The binder covers a mostly helical surface of a tetratricopeptide repeat (TPR) protein from Sphingomonas, where exposed hydrophobic side chains lie among arginines, histidines and neighboring loops. It is an 89-residue minibinder that faces this surface with helices 1 and 4 and the loop after helix 1.

Target sequence: MIPMPASTRIGAHQVHIGIAEAGKMLAIKGRHKEALERYREALRLAQSAQAPDVFGRHYLQCVLESLEKLGDFVRVVDLATQAADAVGQRDTPFHRRDRASLLERAAVARLRLDERDAARDGFAEALALAGREGQPLSAMLLDWINRGLQITPVRIAEAQRKHGYWAVRAETVDPVRASRALTIPDSGSEEPLRGR

Starting binder: MKKKKKEELKEDKDVLFILLFELLENRADIETIKKELKEFISKREKFKKEAKDIEDFSKNELMNLLISLLDKVLEELEELEEEEEEEEE

The predicted pose of the binder on its target:
Amino acid sequence: MIPMPASTRIGAHQVHIGIAEAGKMLAIKGRHKEALERYREALRLAQSAQAPDVFGRHYLQCVLESLEKLGDFVRVVDLATQAADAVGQRDTPFHRRDRASLLERAAVARLRLDERDAARDGFAEALALAGREGQPLSAMLLDWINRGLQITPVRIAEAQRKHGYWAVRAETVDPVRASRALTIPDSGSEEPLRGR
Amino acid sequence: MKKKKKEELKEDKDVLFILLFELLENRADIETIKKELKEFISKREKFKKEAKDIEDFSKNELMNLLISLLDKVLEELEELEEEEEEEEE
């Protein structure tokens, strides 16, 4: 058919954004394995569209959250540390925020694995990058570790909620955009699910 | 000249990147992002029409605006890089 106009880059980004939003809706409903499938598709489409890096980094955060919710803390540590290492020493506000966030997610997962020394080091590094105001959860958990306090999964979850740790929340997802993405055919897939 | 314009566009890209990332990560207050975006646009004549009514924007509308602005900056950077390649040949 007729080639798309020069503004089709915005349209291509709407595709991967919508698919990721559908993944977020699934995650809110507790359907994390299905959410991961959507996020991985969004990542592939963002790469194919040569999307700005900010999108891929955000989708990775969504992947890490669903893996954490599934209890796969080992994979969270592996993926988050690999991603933090890939950022390396790049020194822009975006890269510093991205690396600090990834170190925090790995450290939280390490706490869930009872790896307190590694978690402490991770929180300290995240704070060095972003400061206490930029990473309040890291500051709180590091203080708990240093004071020798008992750190239970329930206390970790409460701290995460208090400091807005989760990017994927019911109030942050656009159900209209998610619903529209579910009605767009995937390659080789059955008819997409409609949003709720 | 071209070097200064390219450097300015790279700074514009960096500002738009972090604002979009903060919006996507839900770490910054949406009103703060609106204020910073209004300041960004107020210094740039070419974007003033696109910023009308930002205070009334939903999160989705704000995200679409950020994507649109970022795409324009990236297009201009690509055009400048193409011009540099032609001049070096």

All structures here are computed, so every effect on binding is a prediction rather than a measurement. Each variant is compared with the parent sequence, the best design up to that point, and substitutions always refer to the binder.

## Positions 22, 60 and 78

What happens with E22H in helix 1 and N60K and E78D in helix 4? Predicted affinity is far lower, and the complex cannot be modeled reliably. In the parent sequence, Glu22 forms a salt bridge with target Arg97, Asn60 hydrogen-bonds to target Arg177, and Glu78 has no consistent partner. Lysine near Arg177 may bring charge repulsion.

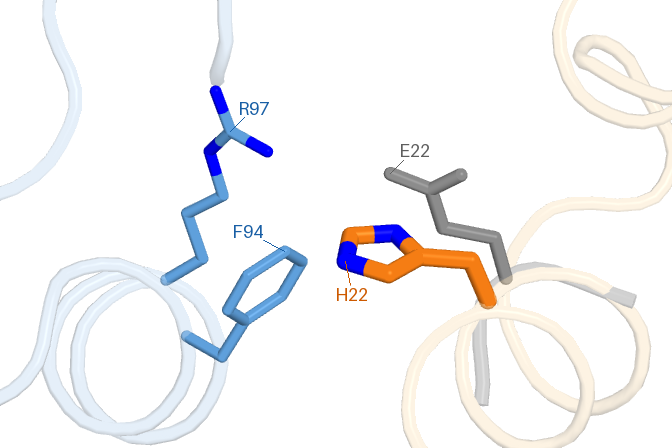
E22H near target Phe94 and Arg97, with the old side chain gray, the new one orange and target residues blue. These views use one predicted model apiece and draw its polar contacts as dashes; the text goes by what most predictions agree on, which may be fewer bonds.

## Positions 21, 22 and 70

How do F21E, E22I and L70H fare together? Predicted binding is much weaker, with the binder's placement uncertain. The original Phe21 nestles among target Val54, Arg57, Phe94, Arg97 and Asp98, where burying a carboxylate could be costly. The variant also replaces Glu22's charge and the leucine resting on target Pro52.

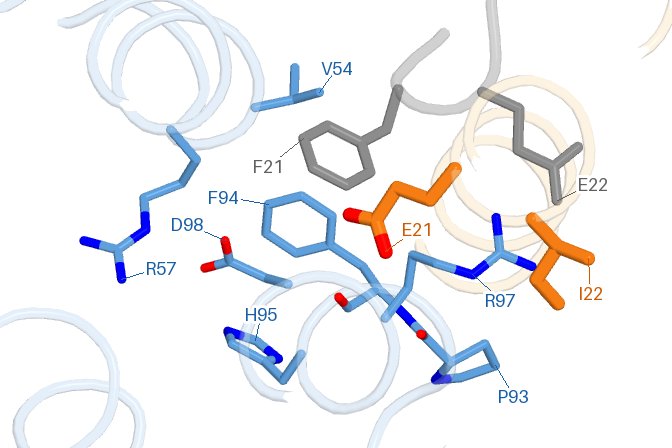
F21E and E22I, overlaid on the parent pose, near target Val54, Arg57, Phe94 and Arg97.

## Positions 25, 27 and 71

What follows from E25D, the loop substitution R27P, and D71T? A large predicted loss, without a dependable model. All three originals make polar contacts with the target: Glu25 with His58, Arg27 with Glu104 and Gln135, and Asp71 with Arg9. Aspartate may be too short, proline restricts the backbone, and threonine cannot form a salt bridge.

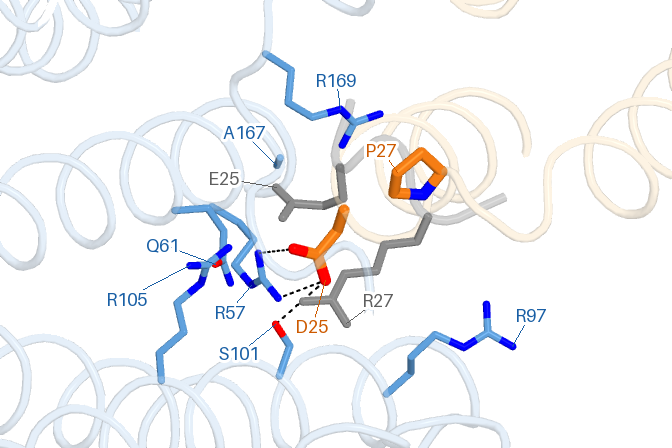
E25D and R27P near target Gln61, Arg105, Ala167 and Arg169.

## Positions 21, 24 and 75

What do F21Y, L24F and E75K do? They are expected to reduce affinity sharply, and no clear binding mode emerges. The first two add bulk, possibly crowding the spot where Leu24 meets target Phe55 and His58. The third reverses a charge that grazes target Arg9.

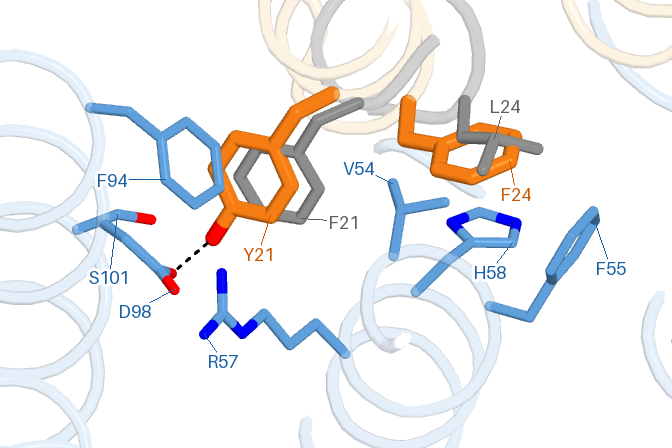
F21Y and L24F near target Val54, Phe55, His58 and Phe94.

## Positions 17, 18 and 20

How does helix 1 respond to F17L, I18D and L20R? The variant is predicted to bind far more weakly, in no well-defined position. On the target, Phe17 originally covers Pro52 and Phe94, Ile18 skims Pro93, Phe94 and Arg97, and Leu20 lies against Val54 and Phe55. Two new charges plausibly suit this largely nonpolar patch poorly.

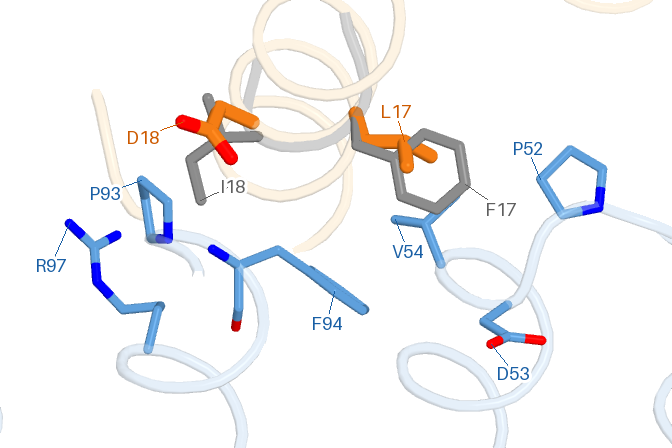
I18D and F17L, overlaid on the parent pose, near target Pro52, Pro93, Phe94 and Arg97.

## Positions 26, 71 and 74

What about N26D in the loop, with D71S and L74A? Predicted affinity is lower. Asp26 stays against target Thr172 but trades asparagine's hydrogen bonds to target Ala167 and Thr172 for a backbone bond to target Arg169. The smaller Ser71 and Ala74 lose hold of target Arg9 and Pro52, which may loosen helix 4.

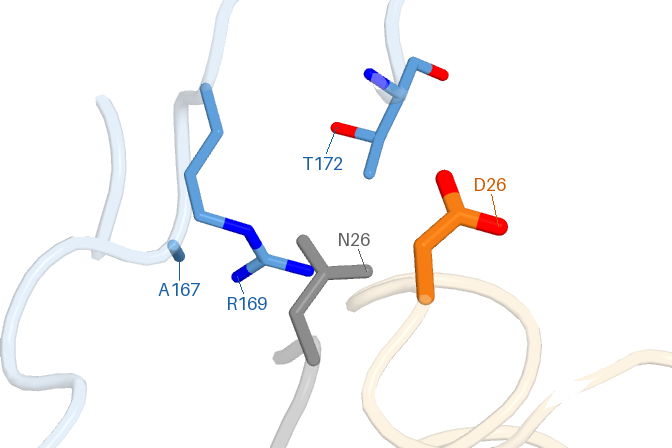
N26D near target Ala167, Arg169 and Thr172.

## Positions 17, 20 and 26

Where does F17L lead alongside L20K and N26E? To much weaker predicted binding and an unresolved interface. A positive charge again replaces the leucine facing target Val54 and Phe55, a plausible liability. However, both such variants also carry F17L, so the effects cannot be separated.

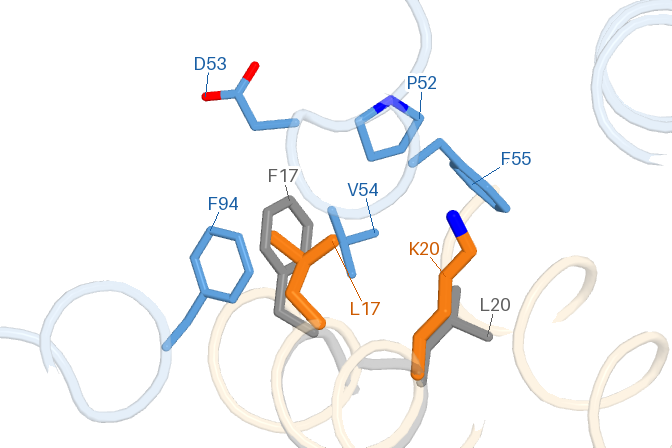
F17L and L20K, overlaid on the parent pose, near target Pro52, Val54, Phe55 and Phe94.

## Positions 18, 27 and 60

What is the effect of I18P, R27Q and N60R? Predicted affinity falls steeply, and the model is inconclusive. Proline may distort helix 1, glutamine cannot keep the salt bridge to target Glu104, and arginine puts a like charge near target Arg177.

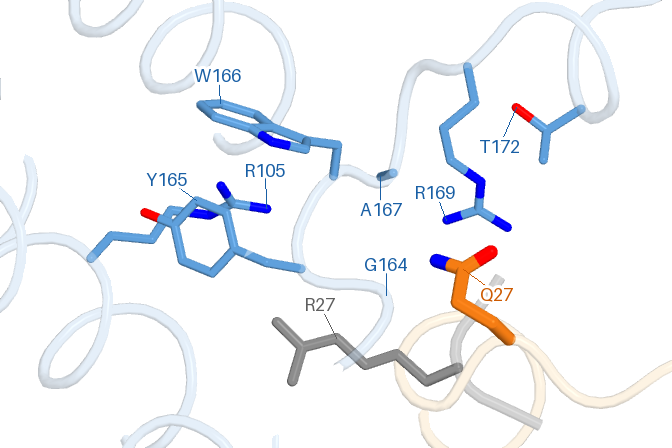
R27Q, overlaid on the parent pose, near target Arg105, Gly164, Tyr165 and Arg169.

## Positions 25, 71 and 74

How do E25T, D71Q and L74F compare? They give a predicted loss, with no trustworthy geometry to explain it. The acids that engage target His58 and Arg9 both become neutral, and a bulkier ring replaces the leucine on target Pro52.

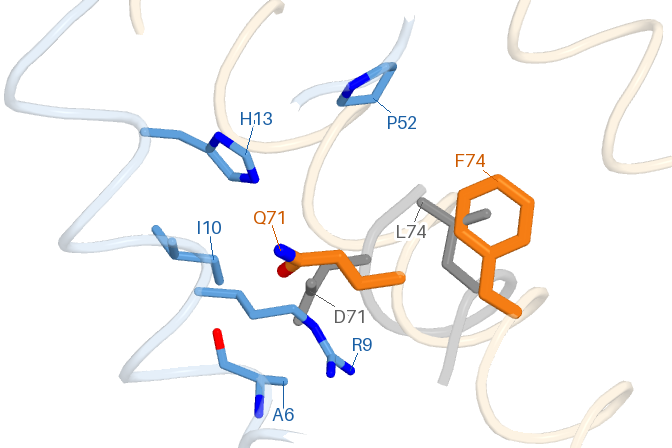
D71Q and L74F near target Arg9, His13 and Pro52.

## Positions 20, 21 and 59

What comes of L20W, F21Y and K59H? This combination is expected to reduce affinity. Trp20 adds target His58 to leucine's contacts, while Tyr21 hydrogen-bonds to target Asp98 but leaves Val54 and Arg97. His59 touches target Thr172 without lysine's bond to its backbone. The binder shifts, and its Phe17 and Leu24 lose hydrophobic contacts, suggesting that the larger rings fit awkwardly.

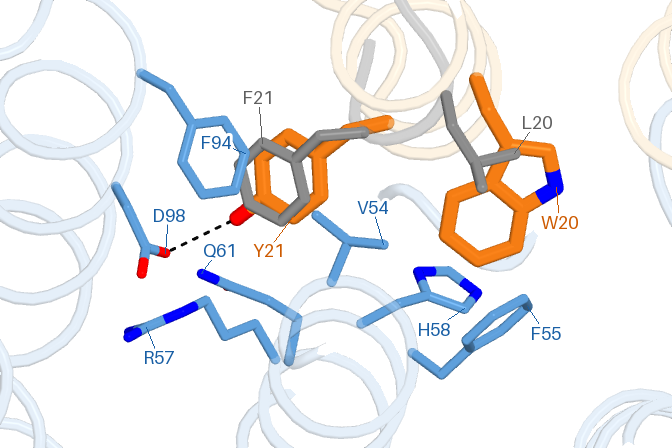
F21Y and L20W near target Val54, Phe55, His58 and Asp98.

## Positions 17, 21 and 74

What results from F17Q, F21M and L74H? Predicted binding is much stronger, and this variant becomes the parent sequence. Gln17 lies against target Val54 and Phe94 in place of Pro52 and Phe94. Met21 keeps target Val54, Arg57 and Phe94, while His74 has no persistent contact.

Meanwhile, the binder's unchanged Asp14 now touches target Pro93 and hydrogen-bonds to target Thr92 and the Phe94 backbone. Flexible side chains may let helix 1 settle better than two rigid rings do, although no single substitution can be credited.

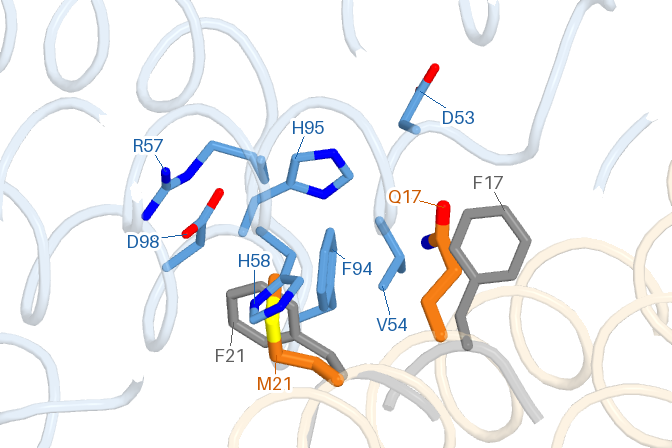
F21M and F17Q near target Val54, Arg57 and Phe94.

## Positions 14, 17 and 60

How does the new parent sequence take D14L, Q17R and N60Y? Predicted affinity is far lower. Arg17 gains a salt bridge with target Asp53, and Tyr60 trades the hydrogen bond to target Arg177 for one to target Glu21, touching target Ile17 and Asp174 as well. Leu14 stays near target Thr92 and Phe94, but its side chain cannot hydrogen-bond. The lost bonds may outweigh the additions.

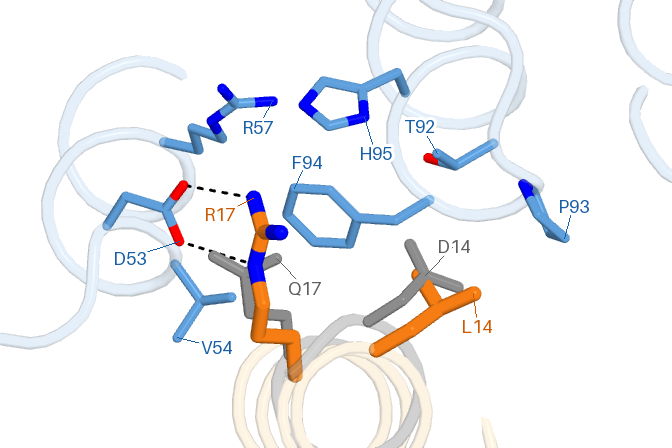
D14L and Q17R near target Asp53, Val54, Thr92 and Phe94.

## Positions 14, 18 and 25

What do D14E, I18M and E25Q bring? The variant is predicted to bind more weakly. Glu14 keeps the bond to the target's Phe94 backbone but loses Thr92, suggesting that length matters as well as charge. Met18 only brushes the target's Phe94 and Arg97, where isoleucine sits firmly, and Gln25 bonds to target Gln61 instead of His58.

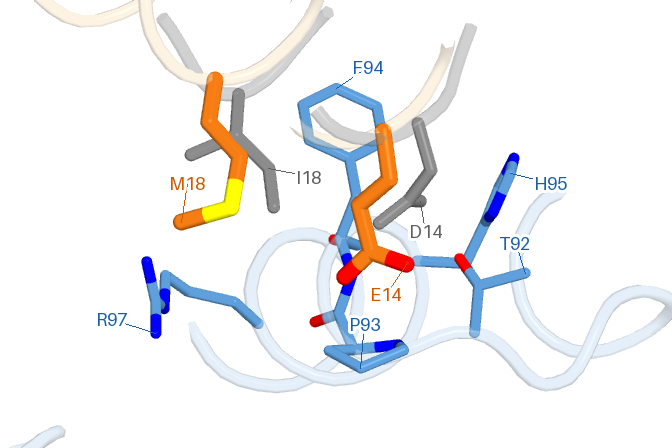
D14E and I18M near target Thr92, Pro93, Phe94 and Arg97.

## Positions 27, 60 and 67

What happens with R27G, N60V and I67A? They produce a large predicted loss. Gly27 removes a positive charge near target Arg105 but makes little contact. Val60 touches target Arg177 without asparagine's hydrogen bond, and Ala67 adds target Pro52 to His13 and Phe55. The binder shifts and its Asp14 loses both hydrogen bonds, so the cost may arise partly away from the substitutions.

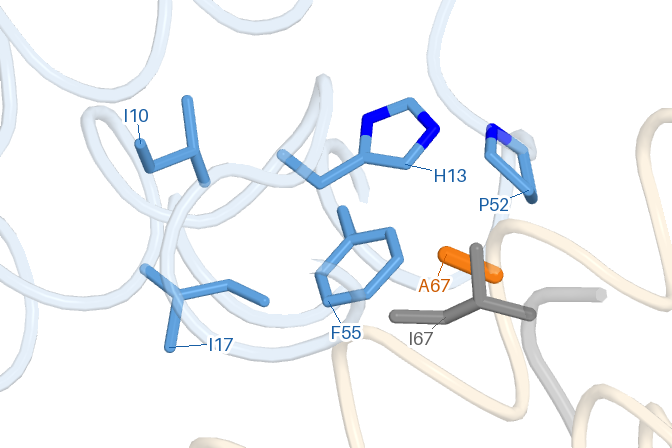
I67A near target His13, Pro52 and Phe55.

## Positions 18, 26 and 63

How do I18T, N26G and M63H perform? They are expected to enhance affinity, and all three enter the parent sequence. His63 gives up methionine's contacts with target Ile17 and Phe55 but adds a hydrogen bond to target Arg177. Thr18 retains only target Arg97, and Gly26 eases away from target Thr172.

The binder's Gln17 also gains bonds to the target backbone at Asp53 and Val54, and its Arg27 gains one at Gly164. Glycine may help the loop adjust, but the individual contributions are unknown.

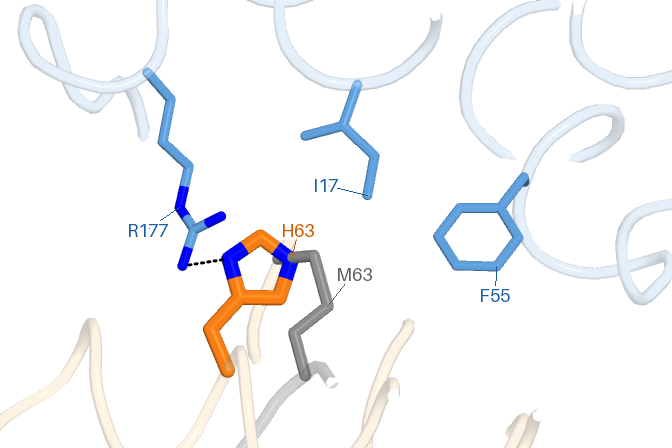
M63H near target Ile17, Phe55 and Arg177.

## Positions 13, 14 and 71

What follows from K13D, D14L and D71N? Predicted binding is much weaker. Neither lysine nor aspartate at position 13 engages the target consistently. Leu14 loses the hydrogen bonds to target Thr92 and Phe94, while Asn71 loses the salt bridge with target Arg9 and the bond to His13. Both helices thus give up a likely anchor, and the binder's Arg27 also lets go of the target backbone.

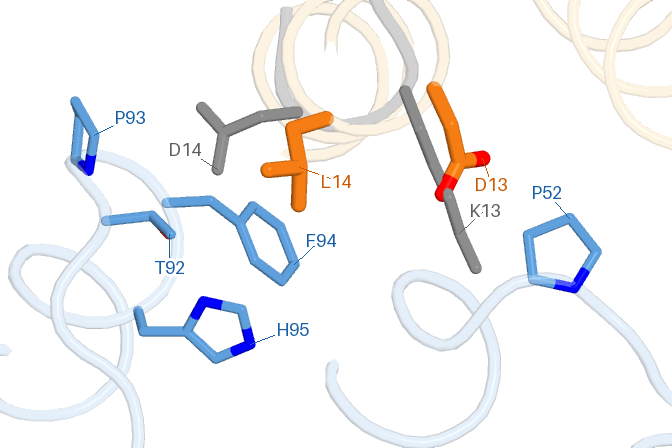
D14L and K13D near target Thr92, Pro93 and Phe94.

## Positions 22, 67 and 70

What difference do E22L, I67V and L70I make? Predicted affinity is essentially unchanged, and the parent sequence stays. Val67 preserves contact with target Ile17 and Phe55, as Ile70 does with target Pro52. Leu22 forfeits the salt bridge with target Arg97, and the binder's Glu25 loses target His58, so neither interaction appears indispensable here.

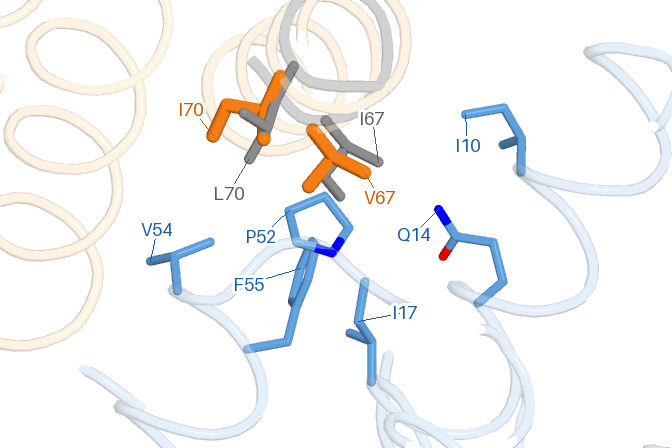
I67V and L70I near target Ile17, Pro52 and Phe55.

## The design and its target

The best design carries F17Q, I18T, F21M, N26G, M63H and L74H. Its interface is modeled with confidence, and it is predicted to bind far more tightly than the starting binder.

Final binder: MKKKKKEELKEDKDVLQTLLMELLEGRADIETIKKELKEFISKREKFKKEAKDIEDFSKNELHNLLISLLDKVHEELEELEEEEEEEEE

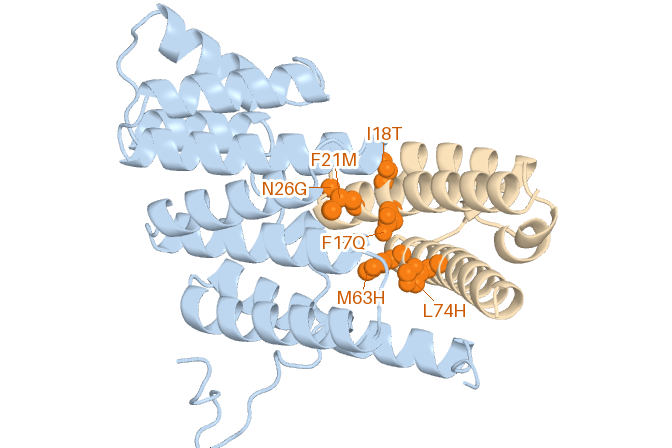
The final complex, with the target pale blue, the binder pale orange and side chains that differ from the start as orange spheres.

Because substitutions come in groups, preferences at single positions are inferences. In helix 1, the predictions favor flexible Gln17 and Met21 against target Val54 and Phe94, with Leu20 and Leu24 beside target Phe55 and His58. The short Asp14 supplies hydrogen bonds to target Thr92 and the Phe94 backbone. In the following loop, Gly26 accompanies an Arg27 that reaches the target backbone at Gly164 and Tyr165.

In helix 4, the predictions favor neutral hydrogen-bonding side chains at Asn60, His63 and Asn64 around target Arg177, and acids at Asp71 and Glu75 facing target Arg9. Medium-sized aliphatic residues suit positions 67 and 70, over target Phe55 and Pro52.

They disfavor combinations that put a positive charge at position 20 or 60, enlarge the rings and hydrophobic side chains at 20, 21 or 24, introduce proline at 18 or 27, or replace Asp14, Asn60 or Asp71.